# A helical minibinder against an SRPBCC family protein

The starting design is a 94-residue minibinder that lays its second and third helices across strands and loops of an SRPBCC family protein from Actinomycetes.

Target sequence: MNERWPTIDLDPVRRLHALAAGIRGAHVTEAHVDAPFERVWSLLGDLEGGFGQVVTDMERLRVVHRQGERVEALARSRYGMRARLRGVQRPGWCWLQSRFLLIGVAATPEGPGTRVAFTGGVRLPSRAALISLGVRREGVRSVENLTALL

Starting binder: NKKEEEKIAKKLVKKYMKQVKKMEKKLKKYKKYLKKKGYKELVEDVEEALDAVSQLKEALAKNATKLKMVMILGRLVAMAQIILAYIERKIKNL

A model of the two together, with the target as the first chain:
């Protein structure tokens, strides 16, 4: 057999789009930032520090368990709402959820800068769906917050 | 002015608190029913929704004079109503 299928490579940002496409009401906010990947990820990858300053609803996250790429964190919003989040975090990728909440963050090098992407919102269990209220605005705010910190 | 903003905030909190308390009462009733019938996955939906609604009640009381915060919380009340409607639809289809 001499036929070969091309290898499909998905960077984290393309992977985020692929996952979000399967979720009704999801929106991915994507932007280029003029900072190297390592600098961008030093903020976004820091769940207990810079992550919460970028993701506008998260006043505080505390990592309570980590095993490899799997993480569990306790989150508190600045308006007092709390959640237990579980998921995966690795360089360029963070996908955390609870029963009613989803947070997705992706980043990949793009020339001398970085391409970043945000998704998430309030989800409906047993359906691949988000409540679409404000998801676009929250993504724009996350990009603005990241840019201000760089 | 600030005095008028506090008056508006308190009026909105009264409205939202009534809605939140109504949702809480319904969710407690659904929890008892679903536990009795053995619908474990739906009980988990109700328990997390009830926890969220209980937190909304606390947050509304804590921020009762802060108009900007009350407006944010009002949107979360609307999201909680959507979650409740989703749960009620699942119960109807049992």
């Amino acid at each position: 057999m001499n036929e070969r299928w091309p290898t499909i490579d998905l960077d984290p940002v393309r992977r985020l789009h692929a996952l979000a496409a399967g979720i009704r009401g999801a929106h991915v906010t994507e932007a280029h930032v003029d900072a190297p990947f390592e600098r961008v990820w030093s903020l976004l990858g820091d769940l207990e520090g810079g992550f919460g300053q970028v993701v506008t609803d998260m006043e505080r996250l505390r990592v309570v368990h980590r095993q490899g790429e799997r993480v569990e964190a306790l989150a508190r919003s600045r308006y007092g709402m709390r959640a237990r989040l579980r998921g995966v975090q690795r360089p360029g990728w963070c996908w955390l959820q609870s029963r009613f909440l989803l947070i997705g963050v992706a980043a990949t090098p793009e020339g001398p800068g970085t391409r970043v992407a945000f998704t998430g919102g309030v989800r409906l269990p047993s359906r691949a769906a988000l409540i679409s209220l404000g998801v676009r605005r929250e993504g724009v705010r996350s990009v603005e917050n990241l840019t201000a910190l760089l | 002015n600030k005095k008028e903003e506090e008056k508006i905030a308190k009026k909105l909190v009264k409205k939202y608190m009534k809605q939140v308390k109504k949702m809480e009462k319904k969710l407690k009733k659904y929890k008892k029913y679903l536990k009795k019938k053995g619908y474990k996955e739906l009980v988990e939906d109700v328990e997390e929704a009830l926890d969220a609604v209980s937190q909304l009640k606390e947050a509304l009381a804590k921020n009762a004079t802060k108009l900007k915060m009350v407006m944010i919380l009002g949107r979360l009340v609307a999201m909680a109503q959507i979650i409740l409607a989703y749960i009620e639809r699942k119960i109807k289809n049992l």

Helix 2 supplies most of the polar contacts. Its Glu44, Asp45 and Glu48 gather around target Arg99, while Gln55 and Glu58 meet target Arg82. Helix 3 is greasier, surrounding target Tyr79 at one end and running past target Phe100 and Val122 to a short helix at the other.

Nothing here is measured in a lab: the structures are predictions, and each effect is judged from how the computed interface scores. Each mutation is made in the working design, the best so far, and compared with it.

## Around target Tyr79, Met81 and Arg82

Mutating binder glutamine 55 to glutamate makes the modelled interaction far weaker. Gln55 lies against target Met81 and Arg82 and hydrogen bonds to the Arg82 backbone, whereas the mutant cannot be placed reliably on the target. The two side chains have nearly the same shape, so the likely loss is the amide's ability to donate a hydrogen bond.

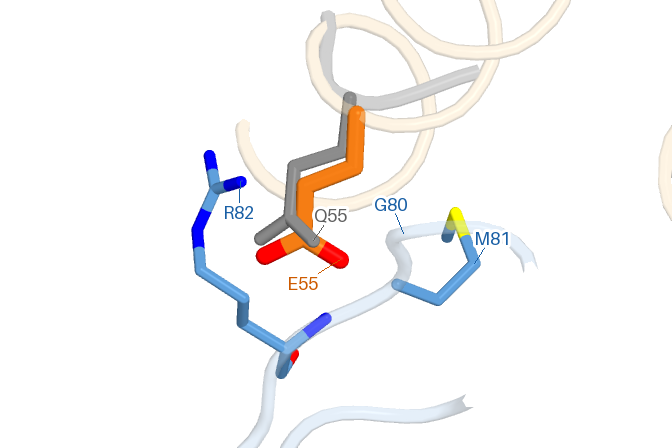
Glutamine 55 to glutamate, laid onto the earlier pose, with the old side chain gray, the new one orange, and target Gly80, Met81 and Arg82 blue. Each close-up shows one of several predicted models, with close polar atoms joined by dashes; the text counts only contacts that most of the models share.

With leucine 73 changed to tyrosine, the design is predicted to bind far better. The new helix 3 side chain keeps leucine's contact with target Tyr79 and adds a hydrogen bond to its backbone, which probably helps fix the helix against that loop. Elsewhere, helix 2 gains contacts with target Ser98 and Arg99, while some with Ser126 and Arg127 lapse. This becomes the working design.

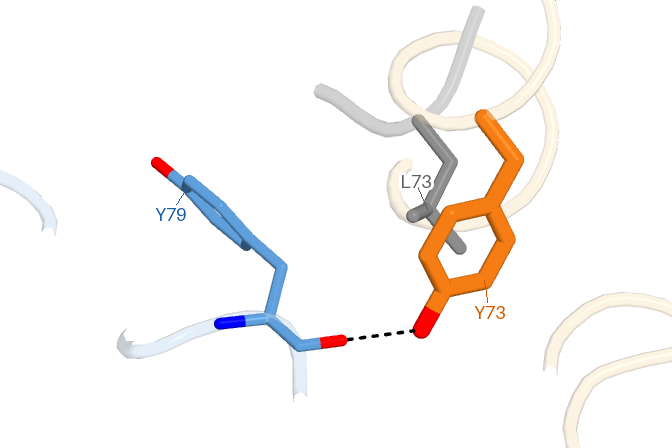
Leucine 73 to tyrosine, beside target Tyr79.

One turn along, leucine 76 to phenylalanine is predicted to be helpful. In the working design Leu76 rests on target Met81; Phe76 reaches both Met81 and Tyr79, and binder Ile83 picks up contact with target Val122. Its shape may simply suit this hydrophobic patch better than leucine's. Phe76 is carried forward with Tyr73.

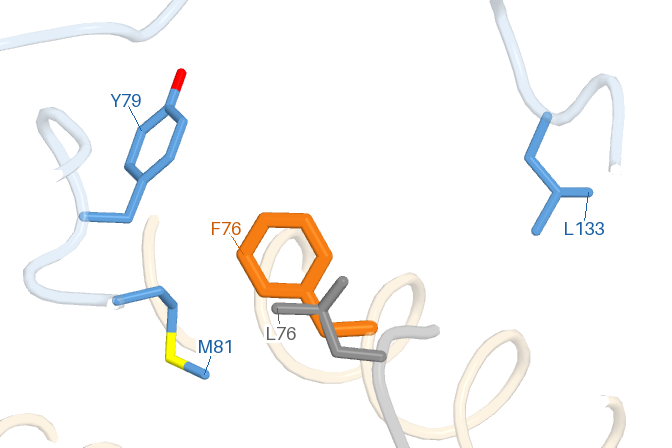
Leucine 76 to phenylalanine, with target Tyr79, Met81 and Leu133.

## Beside target Ile131

The design carrying isoleucine 82 to tryptophan scores below the working design. Ile82, on helix 3, touches target Ile131. Tryptophan also spreads over target Leu124, Arg127 and Leu130, but binder Met79 loses target Leu133. The bulky ring may make its extra contacts at the expense of the neighboring fit, and isoleucine stays.

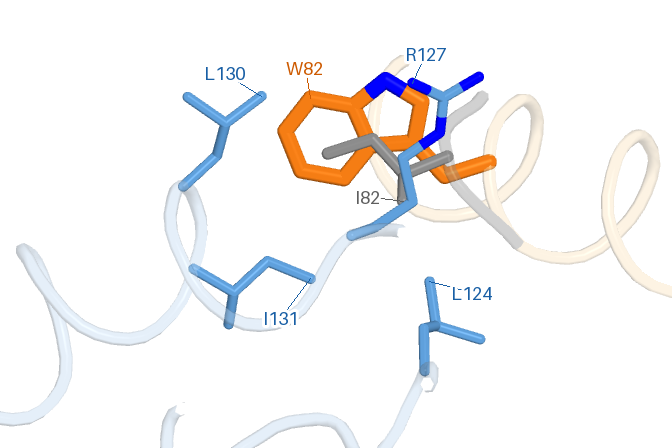
Isoleucine 82 to tryptophan, among target Leu124, Arg127, Leu130 and Ile131.

## Both helices along target Tyr79 to Arg82

Glutamine 55 to glutamate, now in the binder with Tyr73 and Phe76, is again predicted to be very harmful. Gln55 still bonds to the backbone of target Arg82, and the mutant has no dependable binding arrangement. The gains on helix 3 evidently cannot make up for this change.

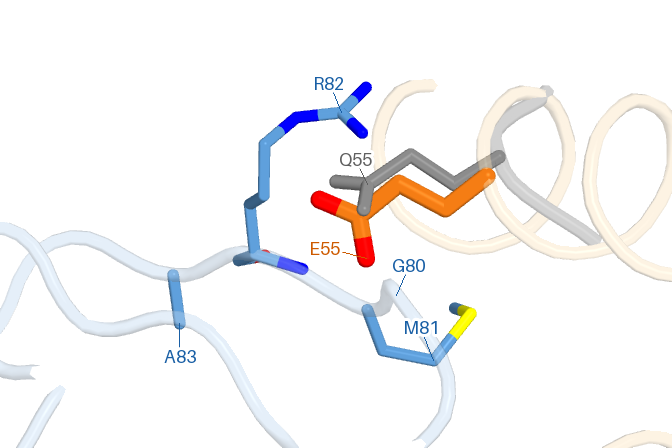
Glutamine 55 to glutamate, superposed on the earlier pose, with target Gly80, Met81, Arg82 and Ala83.

Changing alanine 52 to valine on helix 2 weakens the modelled interaction. Either residue only grazes target Met81, so the local contacts explain little. Binder Glu48 does lose its hydrogen bond to the backbone of target Phe100, suggesting that the branched side chain nudges the helix. Alanine is retained.

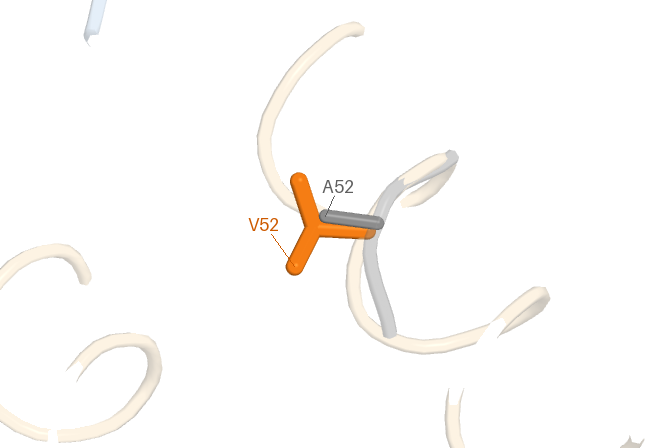
Alanine 52 to valine, with no target residue near enough to draw.

On helix 3, methionine 69 to glutamate scores far below the working design. Met69 is part of the hydrophobic surface around target Tyr79, and with glutamate the binder's position becomes uncertain. A plausible cause is the cost of pulling a carboxylate out of water to set it against an aromatic ring.

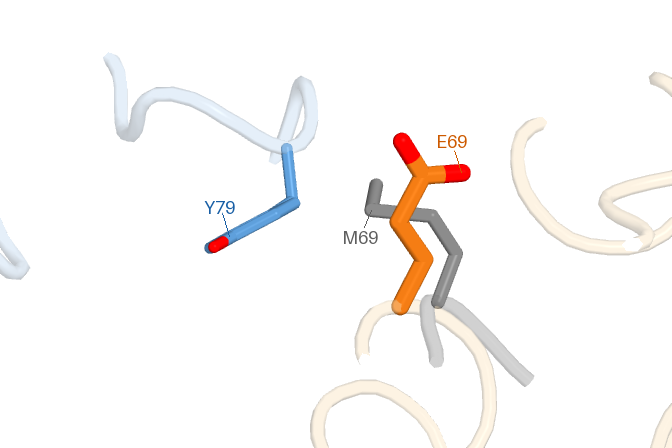
Methionine 69 to glutamate, next to target Tyr79.

A design with glutamine 55 mutated to valine is predicted to bind far worse. No convincing complex emerges, so there are no new contacts to read. Valine is neutral, which argues that charge is not the whole problem at this position. Like glutamate, it has no side-chain donor to offer the backbone of target Arg82.

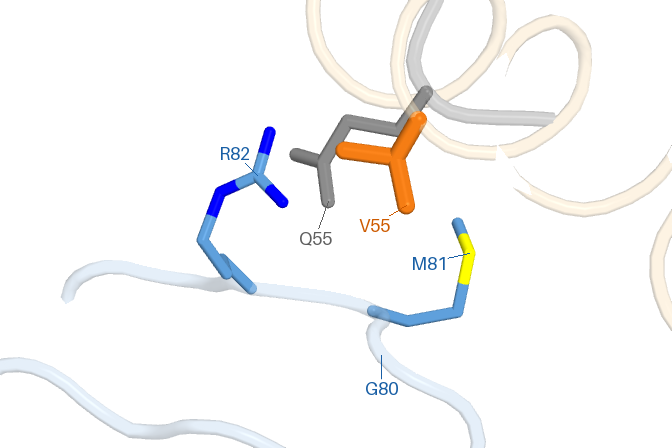
Glutamine 55 to valine, laid onto the earlier pose beside target Gly80, Met81 and Arg82.

When binder isoleucine 72 goes to arginine, the modelled interaction gets much weaker. Arginine keeps the contact with target Tyr79 and even forms a salt bridge with target Asp57, but it also approaches the positive charge of target Arg141. Helix 2 meanwhile loses contacts with target Arg99 and Phe100. Repulsion and a disturbed seating probably outweigh the new ion pair, and the working design is unchanged.

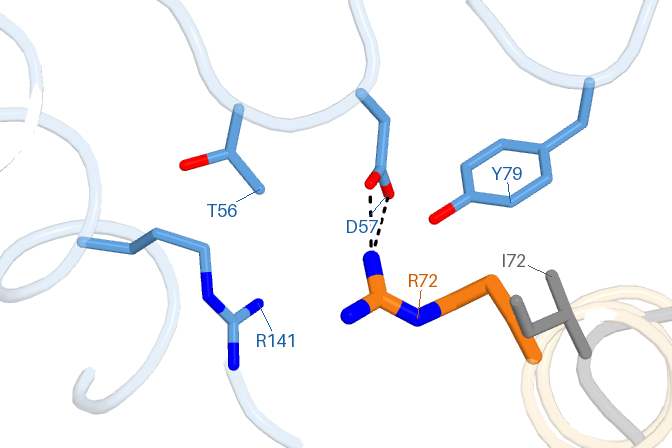
Isoleucine 72 to arginine, with target Thr56, Asp57, Tyr79 and Arg141.

## The loop at target Arg99 and Phe100

Glutamate 48 to histidine, on helix 2, is predicted to be very harmful. Glu48 hydrogen bonds to target Ser98 and to the backbone of Arg99 and Phe100, while lying against both loop residues. With histidine, the binder finds no reliable placement. A carboxylate is well suited to accepting bonds from neighboring backbone NH groups, an arrangement that an imidazole probably cannot reproduce.

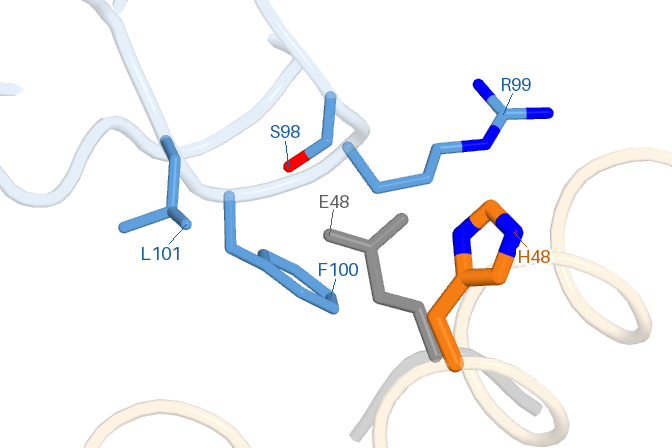
Glutamate 48 to histidine, facing target Ser98, Arg99, Phe100 and Leu101.

Mutating glutamate 48 to lysine also scores far below the working design. The docking is too uncertain to describe. Lysine puts a donor where the loop appears to need an acceptor, and it would bring positive charge close to target Arg99.

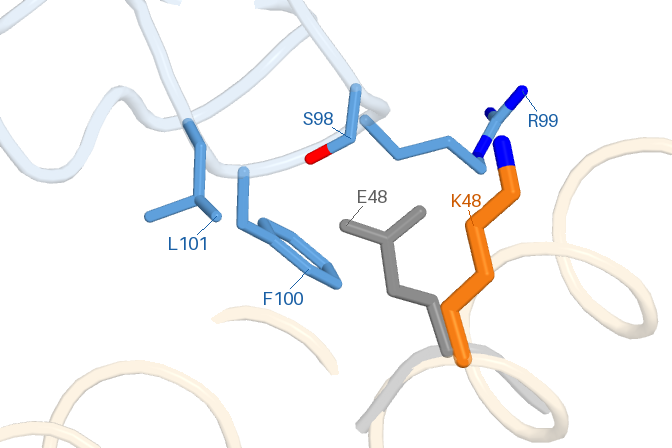
Glutamate 48 to lysine, overlaid on the earlier pose with target Ser98, Arg99, Phe100 and Leu101.

With glutamate 48 changed to asparagine, predicted binding is again far worse, and the pose is unresolved. Asparagine can accept hydrogen bonds, but it is shorter and uncharged. Polarity alone therefore seems insufficient, although these designs do not separate the need for reach from the need for charge. Glu48 stays.

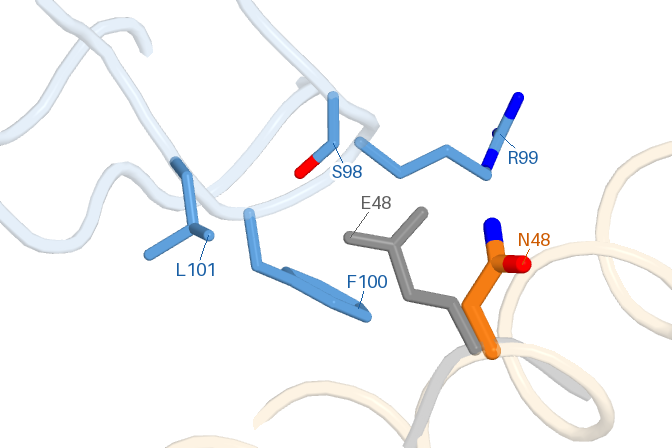
Glutamate 48 to asparagine, set onto the earlier pose with target Ser98, Arg99, Phe100 and Leu101.

## Hydrophobic surfaces at target Met81 and Phe100

Changing alanine 59 to leucine on helix 2 makes the modelled interaction stronger. Alanine has no consistent contact with the target, whereas leucine reaches target Gly80 and Met81. Covering this surface probably accounts for the gain, which comes even though binder Met79 loses target Val122 and binder Arg89 ends up near the like-charged target Arg127. Leu59 joins the working design.

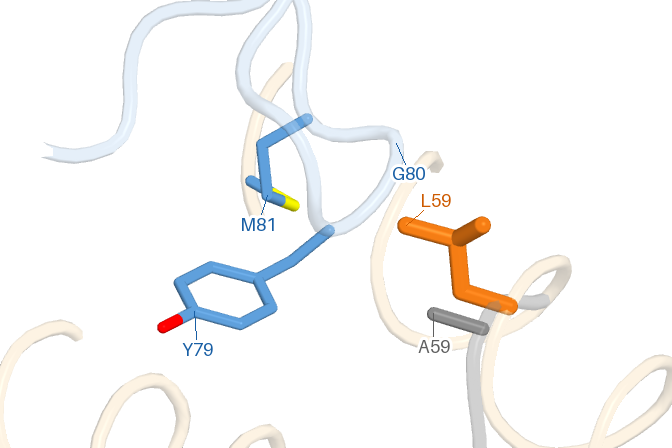
Alanine 59 to leucine, alongside target Tyr79, Gly80 and Met81.

On helix 3, isoleucine 83 to phenylalanine gives a design predicted to bind far worse. Ile83 sits against target Phe100 and Val122; the ring keeps Phe100 but trades Val122 for Pro125. On the other helix, binder Glu41 loses its bonds to target Arg99, and binder Asp45 comes off Phe100. The larger residue may be pushing that loop away from helix 2, and it is not kept.

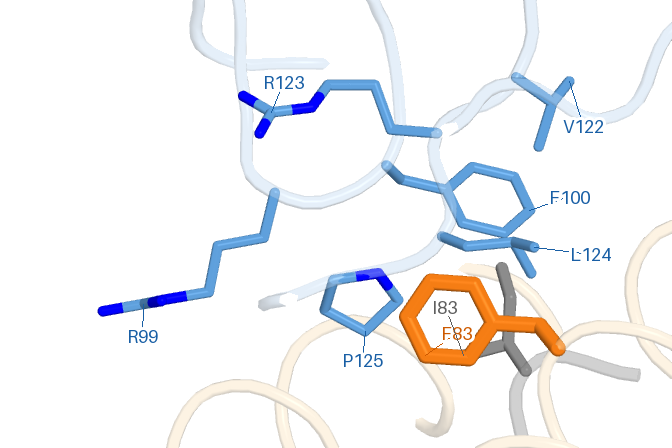
Isoleucine 83 to phenylalanine, with target Arg99, Phe100 and Val122 through Pro125.

Binder phenylalanine 76 to isoleucine scores about level with the working design. Isoleucine holds on to target Met81 but not Tyr79, just as leucine did, so the Tyr79 contact alone cannot explain phenylalanine's earlier advantage. The contacts leave open why the two aliphatic residues compare differently with it. Phe76 remains.

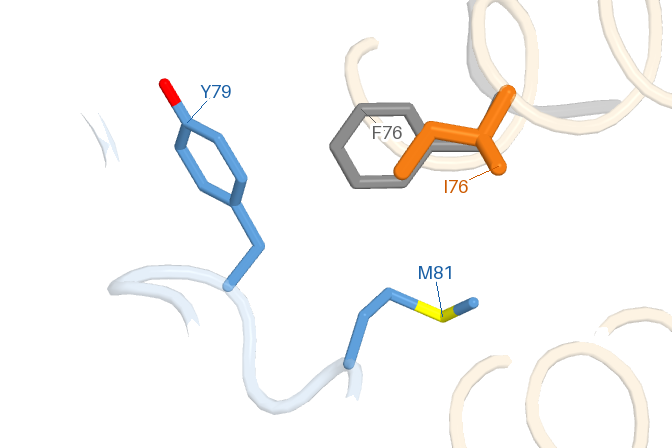
Phenylalanine 76 to isoleucine, against target Tyr79 and Met81.

## Neighbors of target Arg99 and Tyr79

Glutamate 41 to aspartate, on helix 2, is predicted to be harmless. Both residues form a salt bridge with target Arg99 and hydrogen bond to it through their own backbone, so the shorter acid seems sufficient. Binder Tyr86 loses target Arg127 and binder Lys90 loses target Ser126, at no evident cost. With no clear gain, Glu41 is kept.

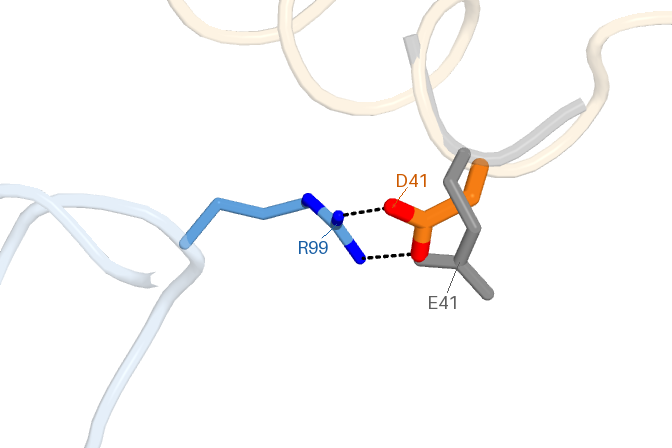
Glutamate 41 to aspartate, beside target Arg99.

Mutating binder isoleucine 72 to valine leaves predicted binding essentially unchanged. Valine still leans on target Tyr79, and the bond from binder Lys90 to target Ser126 again drops out. Set beside the arginine design, this suggests that a compact nonpolar residue is enough here. The working design keeps Ile72.

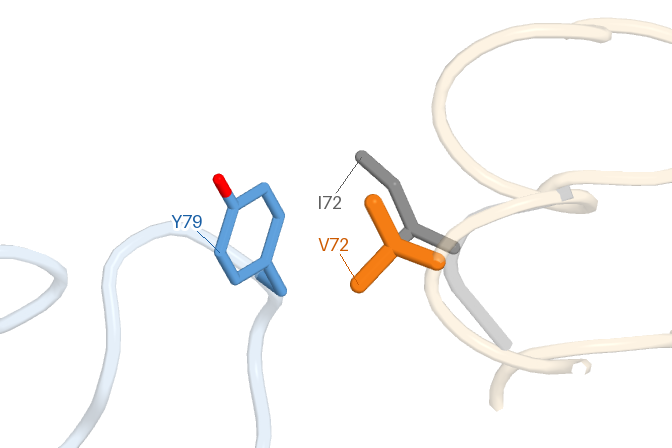
Isoleucine 72 to valine, next to target Tyr79.

## The whole interface

The best design of the series combines leucine 73 to tyrosine, leucine 76 to phenylalanine and alanine 59 to leucine. It scores far above the starting design, and its interface is predicted with confidence.

Final binder: NKKEEEKIAKKLVKKYMKQVKKMEKKLKKYKKYLKKKGYKELVEDVEEALDAVSQLKELLAKNATKLKMVMIYGRFVAMAQIILAYIERKIKNL

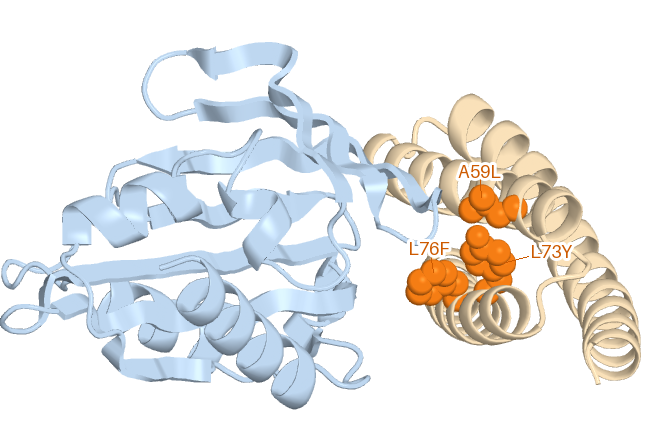
The final complex, with the target pale blue, the binder pale orange, and side chains that differ from the start as orange spheres.

The predictions favor a binder whose side chains hydrogen bond to the target's backbone. That means glutamate at binder position 48 for the Arg99 and Phe100 loop, glutamine at 55 for Arg82, and tyrosine at 73 for Tyr79. Every replacement tried at 48 or 55 is predicted to be very harmful. Acidic residues at 41, 44 and 45 complement target Arg99, and either acid serves at 41.

Around these anchors, the predictions favor hydrophobic cover for target Tyr79, Gly80 and Met81: leucine at binder position 59, methionine at 69, isoleucine or valine at 72, and phenylalanine or isoleucine at 76. They disfavor the charged residues tried at 69 and 72, even when a salt bridge forms. Added bulk is predicted to help at 59, where it reaches the target surface, but alanine is preferred to valine at 52, and isoleucine to the large aromatic rings tried at 82 and 83.